# Mutating an antibody Fv against a DUF7662 protein

The target is a DUF7662 domain-containing protein from Eubacteriales: MGMPKGDKYIGLTRFLEKSNEDKLTLSFAQIESLIGDSLPLSAKVHRAFWSNTKTHSVAYGWMNANYRTIDVDLGNELITFKKS

The starting Fv, numbered sequentially along each chain: VH: EVQLVESGGGLVQPGGSLRLSCAASGFTFSSYSMSWVRQAPGKGLEWVSLILDVFDFTYYADSVKGRFTISRDNSKNTLYLQMNSLRAEDTAVYYCARAARLRTRLVMDVWGQGTLVTVSS VL: DIQMTQSPSSLSASVGDRVTITCQASQDISSKLNWYQQKPGKAPKLLIYDASYLYTGVPSRFSGSGSGTDFTFTISSLQPEDIATYYCQQNFNFLYTFGQGTKVEIK

Co-folded model of the target and the binder:
């Protein structure tokens, strides 16, 4: 019953690949809409979830599109991505 | 009550173009993703396209990619499907559907009555 | 694309019979499978989502189960108004695909 690594977050990758913005901020709700699934609780409570490391499957969502997270605002539920 | 009403179907020659519309009422249109699904006469359902409620981001079936464009106008509560380079195999009833988040995923929970597109010489 | 294969393609049963339709996915789709009913000349209607959850207003004689690649749709006691074609559909990703359909008729 497992999901392939990186497959859950491919919708975020596809969106970011088509973006021409150097920097953009997405809410958790927007990210959930883009991926077509819920973010896990850890995404909403742990900054480390959003770290730029290839050992995290979620990170493939933005890193495969050549973006990195540069700001994590858990209180306002916002993540800022910058083109690498 | 939630309603979706398709229009714009008709007879068109191969290579031609047609634009379908889907008028939505009874819900906050801008808050929902929307989809087109078609059914050739006597055949099964085939998903065509999806437009998300965020950034108007779109997905297409391989059979229509590059020829069809899904779009929406939230100020008019209307979904569109622009169909170009039409082929005989595009002949179908075209349904619009609302995609609602049920549990964790988008599910086509409300459908229109469909509009017939016939591509024939 | 994720391919969805339904069995059988058609069936005939008597009123009151238990009817079972299966759907197989070409890869693991978790529980991300929906079932639709389409009566002749009508638009499809959602019956079941996320493999086993009954959509609002759907009679309790309809049910679904399964996860991974193998899914089952059941009508516990077939009624005359259940004459329709039934479709499974995966929403594991945004490139939705349907099974080919199962036509259910009354003997």
């Amino acid at each position: 019953m497992g999901m392939p690594k990186g497959d859950k977050y491919i919708g975020l990758t596809r969106f970011l690949e088509k973006s021409n913005e150097d920097k953009l901020t997405l809410s958790f709700a927007q990210i959930e809409s883009l991926i077509g699934d819920s973010l896990p609780l850890s995404a909403k409570v742990h900054r480390a979830f959003w770290s730029n490391t290839k050992t995290h499957s979620v990170a493939y969502g933005w890193m495969n599109a050549n973006y990195r997270t540069i700001d994590v605002d858990l209180g306002n539920e916002l993540i800022t991505f910058k083109k690498s | 009550e939630v309603q979706l009403v398709e229009s714009g179907g008709g007879l068109v020659q191969p290579g031609g173009s047609l634009r379908l519309s889907c008028a939505a009422s009874g819900f906050t249109f801008s808050s929902y993703s929307m989809s087109w699904v078609r059914q050739a006469p006597g055949k099964g359902l085939e998903w065509v396209s999806l437009i998300l409620d965020v950034f108007d981001f779109t997905y297409y079936a391989d059979s229509v990619k590059g020829r069809f464009t899904i779009s929406r106008d939230n100020s008019k509560n209307t979904l569109y499907l622009q169909m170009n380079s039409l082929r005989a195999e595009d002949t179908a009833v075209y349904y619009c559907a609302r995609a609602a988040r049920l549990r964790t995923r988008l599910v086509m929970d409300v459908w229109g009555q469909g509009t017939l597109v016939t591509v024939s010489s | 694309d994720i391919q969805m294969t339904q069995s059988p393609s058609s069936l005939s049963a008597s009123v009151g019979d238990r009817v079972t339709i299966t759907c197989q996915a070409s890869q693991d789709i978790s529980s991300k499978l929906n079932w639709y009913q389409q009566k002749p000349g009508k638009a499809p209607k959602l019956l079941i989502y996320d493999a086993s959850y009954l959509y609002t207003g759907v009679p309790s004689r309809f049910s679904g189960s399964g996860s991974g690649t193998d899914f089952t749709f059941t009508i516990s006691s077939l009624q005359p108004e259940d004459i329709a074609t039934y479709y499974c559909q995966q929403n594991f990703n945004f490139l939705y695909t349907f099974g080919q359909g199962t036509k259910v008729e009354i003997k």

Every structure and effect on binding described here comes from computation, not from experiment.

## VH L52P + VL D28M

This pair is predicted to impair binding severely relative to the start, which remains the incumbent. VH Leu52 originally rests against target Leu34, while VL Asp28 makes no lasting contact. The mutant cannot be placed reliably on the target. Proline may distort CDR-H2, but the two mutations' effects cannot be separated.

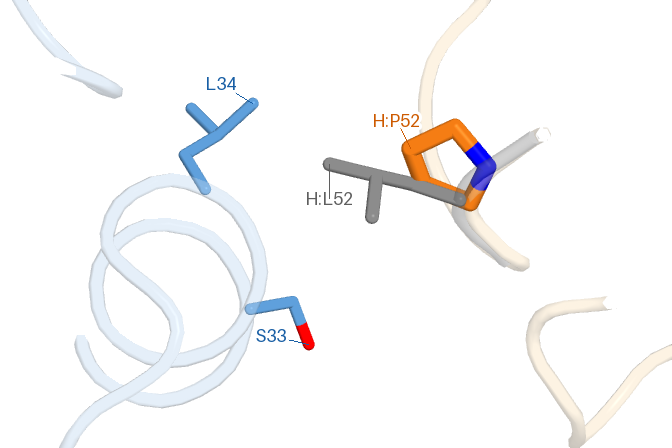
VH L52P overlaid on the earlier pose near target Ser33 and Leu34, with the old side chain gray, the new one orange and target residues blue. In every panel, a dashed line is a polar contact in that particular model; some don't hold up in repeat predictions, and the text doesn't count them.

## VH F55G

Computed binding drops sharply with F55G. In the incumbent, VH Phe55 nestles against target Phe15, Leu26, Gln30 and Leu34, a mostly hydrophobic patch. Glycine has no side chain to cover that surface, which probably explains why no dependable pose emerges.

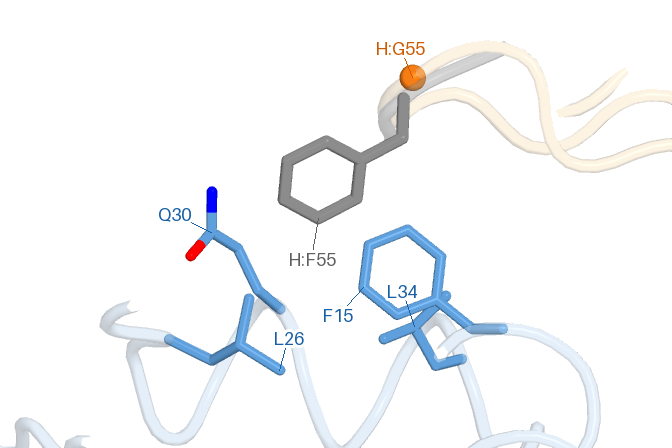
VH F55G overlaid on the earlier pose, with target Phe15, Leu26, Gln30 and Leu34.

## VH D53N + F57I

This design is predicted to bind far worse. VH Asp53 only grazes target Ser33, whereas VH Phe57 lies against target Arg14, Phe15 and Lys18. Losing the flat ring is the likelier cause, but the mutations come together and their new contacts are uncertain.

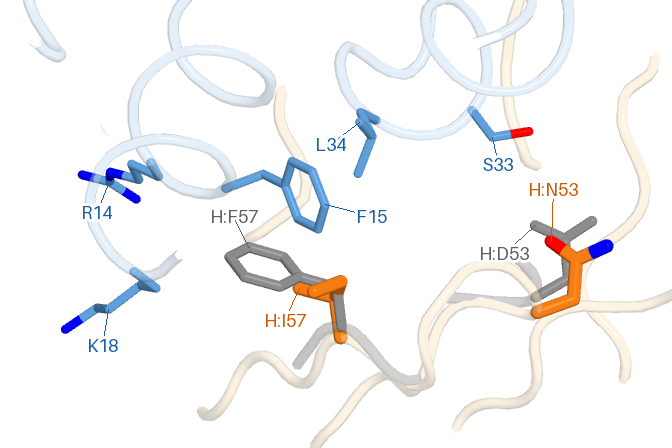
VH D53N + F57I, with target Arg14, Phe15, Lys18, Ser33 and Leu34.

## VH R105Y

R105Y is predicted to impair binding greatly. VH Arg105, in CDR-H3, leans on target Asp37 and forms a salt bridge with it. Neutral tyrosine cannot replace that charge pairing, a plausible reason why the mutant lacks a trustworthy pose.

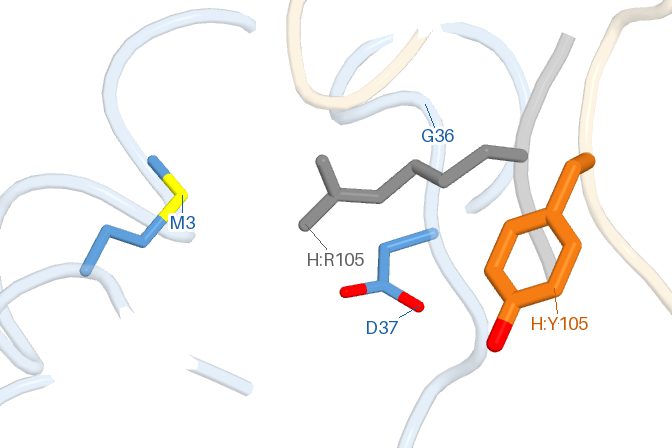
VH R105Y, with target Met3, Gly36 and Asp37.

## VH F55K

With lysine at VH position 55, computed binding goes far down, and the model cannot settle on a complex. Lysine offers length, but its charged tip presumably suits the patch around target Phe15, Leu26 and Leu34 much less than a nonpolar ring does.

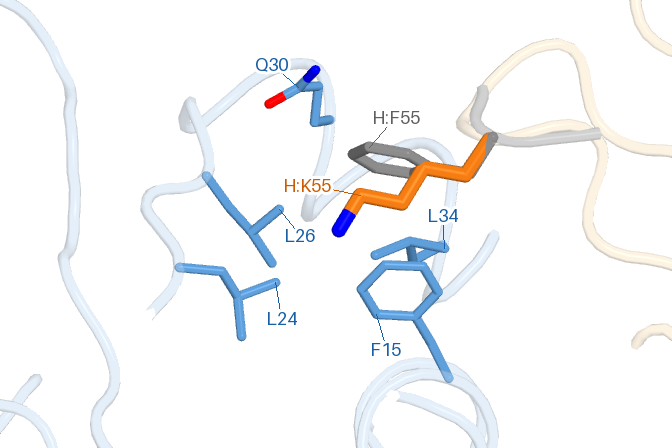
VH F55K overlaid on the earlier pose, with target Phe15, Leu24, Leu26, Gln30 and Leu34.

## VH T104H

T104H is predicted to improve binding, and this design becomes the incumbent. VH Thr104 only brushes the target loop of Gly36, Asp37 and Ser38, while the larger histidine settles against Ser38. That closer fit may outweigh the loss of a hydrogen bond from VH Arg101 to the backbone of target Glu32.

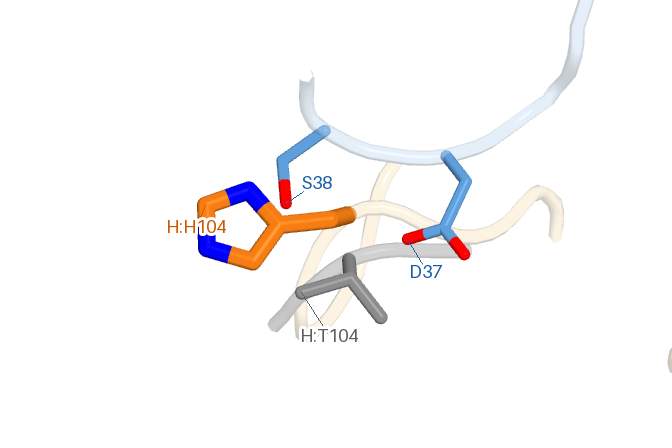
VH T104H, with target Asp37 and Ser38.

## VH L52V + F57V

The double valine design is predicted to bind much worse than the new incumbent, and its placement is unresolved. Valine is hydrophobic but short. It may fail to reach target Leu34 from VH position 52, or target Arg14, Phe15 and Lys18 from VH position 57, or both.

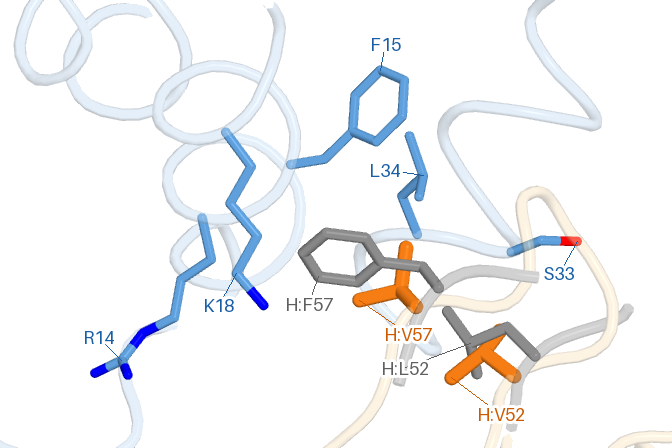
VH L52V + F57V, with target Arg14, Phe15, Lys18, Ser33 and Leu34.

## VH L106Y

Computed binding goes up with L106Y, which joins T104H in the incumbent. VH Leu106 has no persistent contact, but tyrosine reaches target Ser33 and Gly36 and hydrogen-bonds to the Ser33 backbone. VH His104 also gains a backbone-to-backbone hydrogen bond with target Asp37. A ring with a polar tip seems well suited to this spot, where a target helix gives way to a loop.

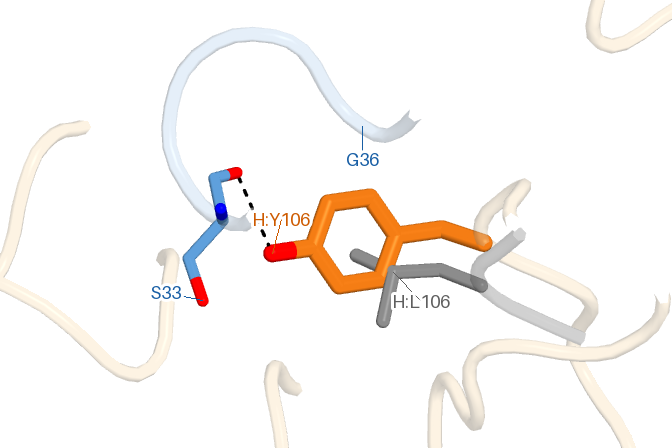
VH L106Y, with target Ser33 and Gly36.

## VH F57Y + Y106Q

Together these mutations are predicted to impair binding heavily, leaving no reliable pose. One adds a hydroxyl to the ring beside target Arg14, Phe15 and Lys18. The other removes the ring lying against target Ser33 and Gly36. Either could be responsible.

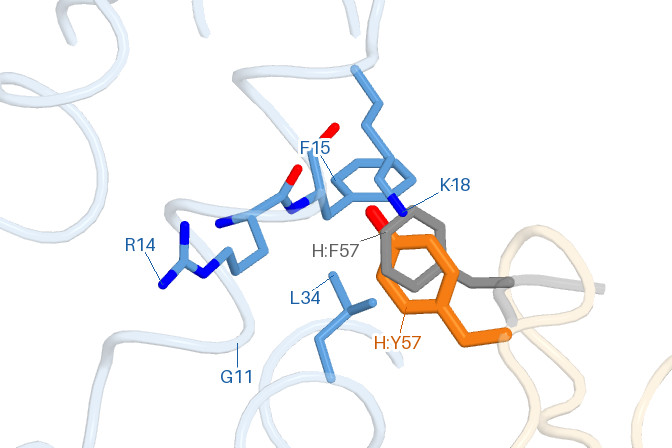
VH F57Y, with target Gly11, Arg14, Phe15, Lys18 and Leu34.

## VH H104G + VL Y96W

This design is predicted to bind better, so both mutations enter the incumbent alongside VH L106Y. VH Gly104 gives up histidine's packing against target Asp37 and Ser38 but keeps the backbone hydrogen bond to Asp37, which needs no side chain. VL position 96 makes no stable target contact as either tyrosine or tryptophan.

The new contacts appear elsewhere: VL Lys32 forms a salt bridge with target Asp37, and VL Phe94 meets target Gly11 and regains a contact with target Leu34 that was lost with VH L106Y. Glycine's flexibility or tryptophan's bulk may shift the neighboring loops, but neither mutation is tested alone.

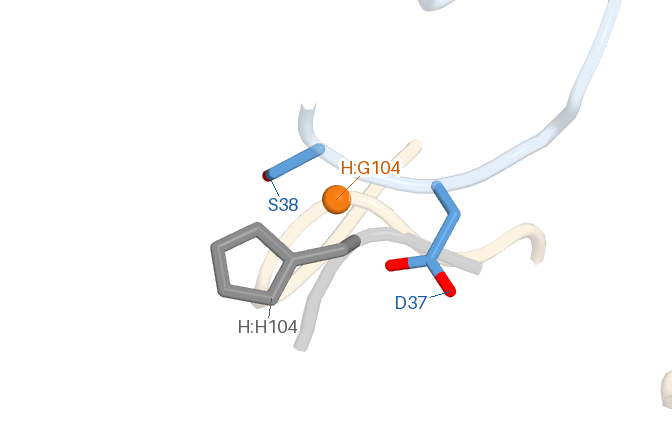
VH H104G, with target Asp37 and Ser38.

## VH F57L

Computed binding goes down with F57L. VH Leu57 still touches target Phe15 but no longer Arg14 or Lys18, and VH Phe55 loses target Gln30. VL Phe94 also trades target Gly11 for Gly36. Arginine and lysine have long nonpolar stems, which a broad ring probably covers better than leucine can.

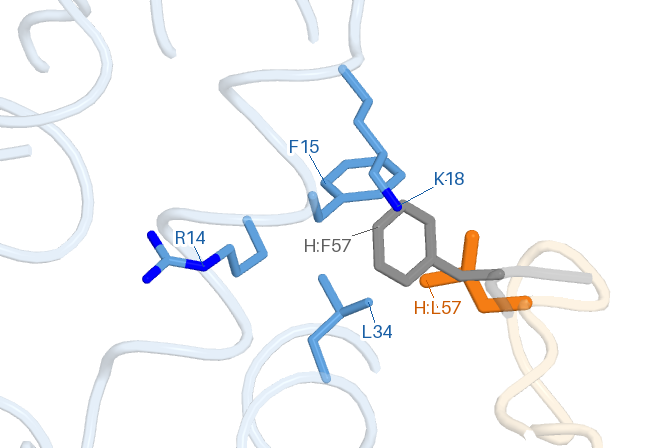
VH F57L, with target Arg14, Phe15, Lys18 and Leu34.

## VH V54H + F55Y

Binding is predicted to be far worse with this pair, and the new contacts cannot be assigned with confidence. In the incumbent, VH Val54 sits against target Gln30, Ser33 and Leu34, next to VH Phe55. Both mutations add size and polarity around target Leu34, which may leave little room for either.

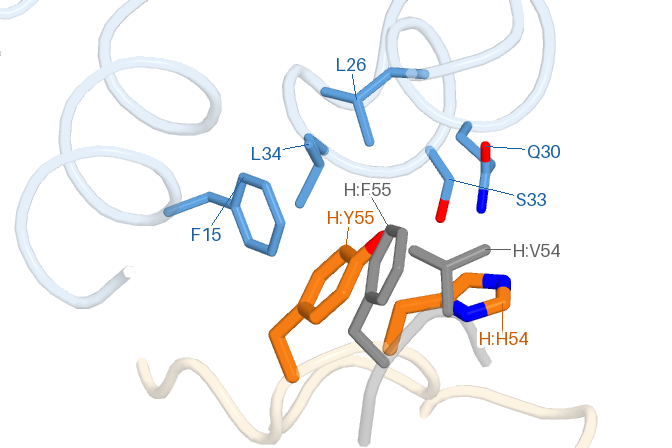
VH V54H + F55Y, with target Phe15, Leu26, Gln30, Ser33 and Leu34.

## VH D53Y + R101T

This combination is predicted to impair binding. VH Tyr53 makes fuller contact with target Ser33 than aspartate does, but VH Thr101 loses arginine's contacts with target Glu32 and Ser33. CDR-H2 also loosens: VH Val54 leaves target Ser33, and VH Phe55 leaves target Leu26 and Gln30. The local gain apparently fails to offset these losses.

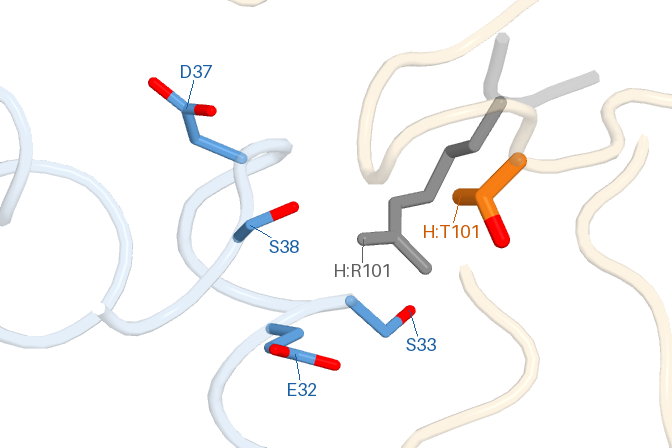
VH R101T, with target Glu32, Ser33, Asp37 and Ser38.

## VH R101N

On its own, R101N sends computed binding steeply down. Like threonine, asparagine makes no sustained target contact, suggesting that arginine's reach to target Glu32 and Ser33 matters. The contacts do not explain why this design fares worse than the preceding pair.

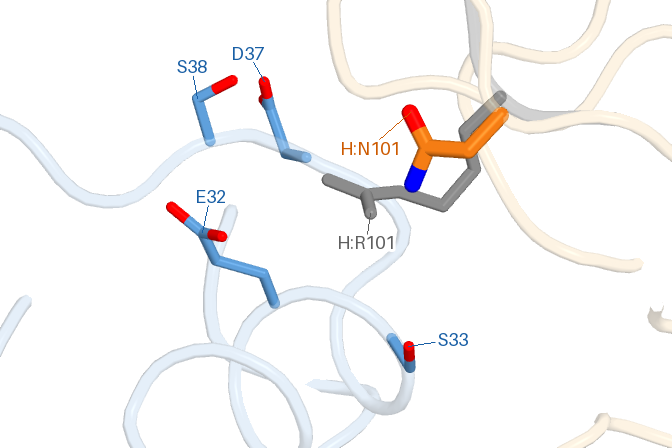
VH R101N, with target Glu32, Ser33, Asp37 and Ser38.

## VH L52Y

The L52Y design is predicted to bind much worse. VH Tyr52 keeps leucine's contact with target Leu34, adds target Ser33 and hydrogen-bonds to the Leu34 backbone. However, VH Phe55 loses target Leu34, and VH Arg105 no longer presses against target Asp37. The larger ring seems to gain its contacts at the expense of the surrounding fit.

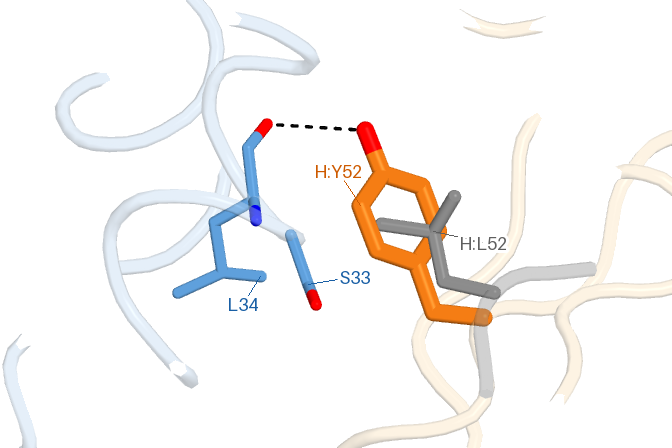
VH L52Y, with target Ser33 and Leu34.

## VH D53Q

Computed binding is essentially unchanged by D53Q, so the incumbent stays. VH Gln53 turns a glancing contact with target Ser33 into a hydrogen bond. That bond may do little more than replace those both partners would make with water.

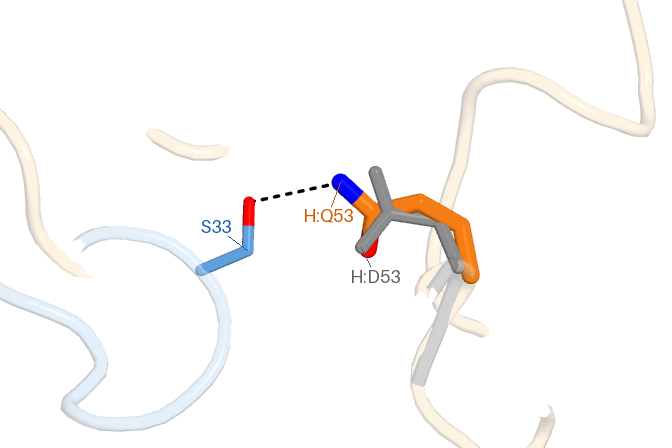
VH D53Q, with target Ser33.

## The final design

The best design overall carries VH T104G + L106Y and VL Y96W, with the glycine arriving by way of histidine. It is predicted to bind far better than the start, and its interface is modelled with confidence.

Its sequence: VH: EVQLVESGGGLVQPGGSLRLSCAASGFTFSSYSMSWVRQAPGKGLEWVSLILDVFDFTYYADSVKGRFTISRDNSKNTLYLQMNSLRAEDTAVYYCARAARLRGRYVMDVWGQGTLVTVSS VL: DIQMTQSPSSLSASVGDRVTITCQASQDISSKLNWYQQKPGKAPKLLIYDASYLYTGVPSRFSGSGSGTDFTFTISSLQPEDIATYYCQQNFNFLWTFGQGTKVEIK

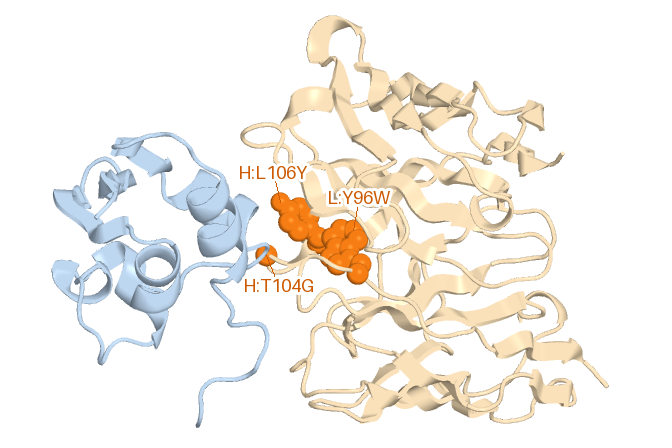
The final complex, with the target pale blue, the binder pale orange and side chains that differ from the start as orange spheres.

## What this target wants from a binder

The predictions favor a closely fitted, nonpolar CDR-H2 over target Phe15, Leu26 and Leu34. That means leucine at VH 52, probably a small hydrophobic residue such as valine at VH 54, and phenylalanines at VH 55 and 57, the latter also covering target Arg14 and Lys18. VL Phe94 extends this cover to target Gly11, Leu34 and Ile35.

Along target Glu32 to Asp37, they favor reach and polar pairing: long VH Arg101 against target Glu32 and Ser33, VH Tyr106 bonded to the target Ser33 backbone, and positive VH Arg105 and VL Lys32 at target Asp37. VH 104 can contribute through its backbone alone, although glycine there is supported only together with VL Trp96. VH 53 accepts glutamine without clear benefit.

The predictions argue against removing the CDR-H2 rings, putting charge on the hydrophobic patch, replacing VH Arg101 or Arg105 with the neutral residues tried, and enlarging VH Leu52 to tyrosine, even though that adds a hydrogen bond.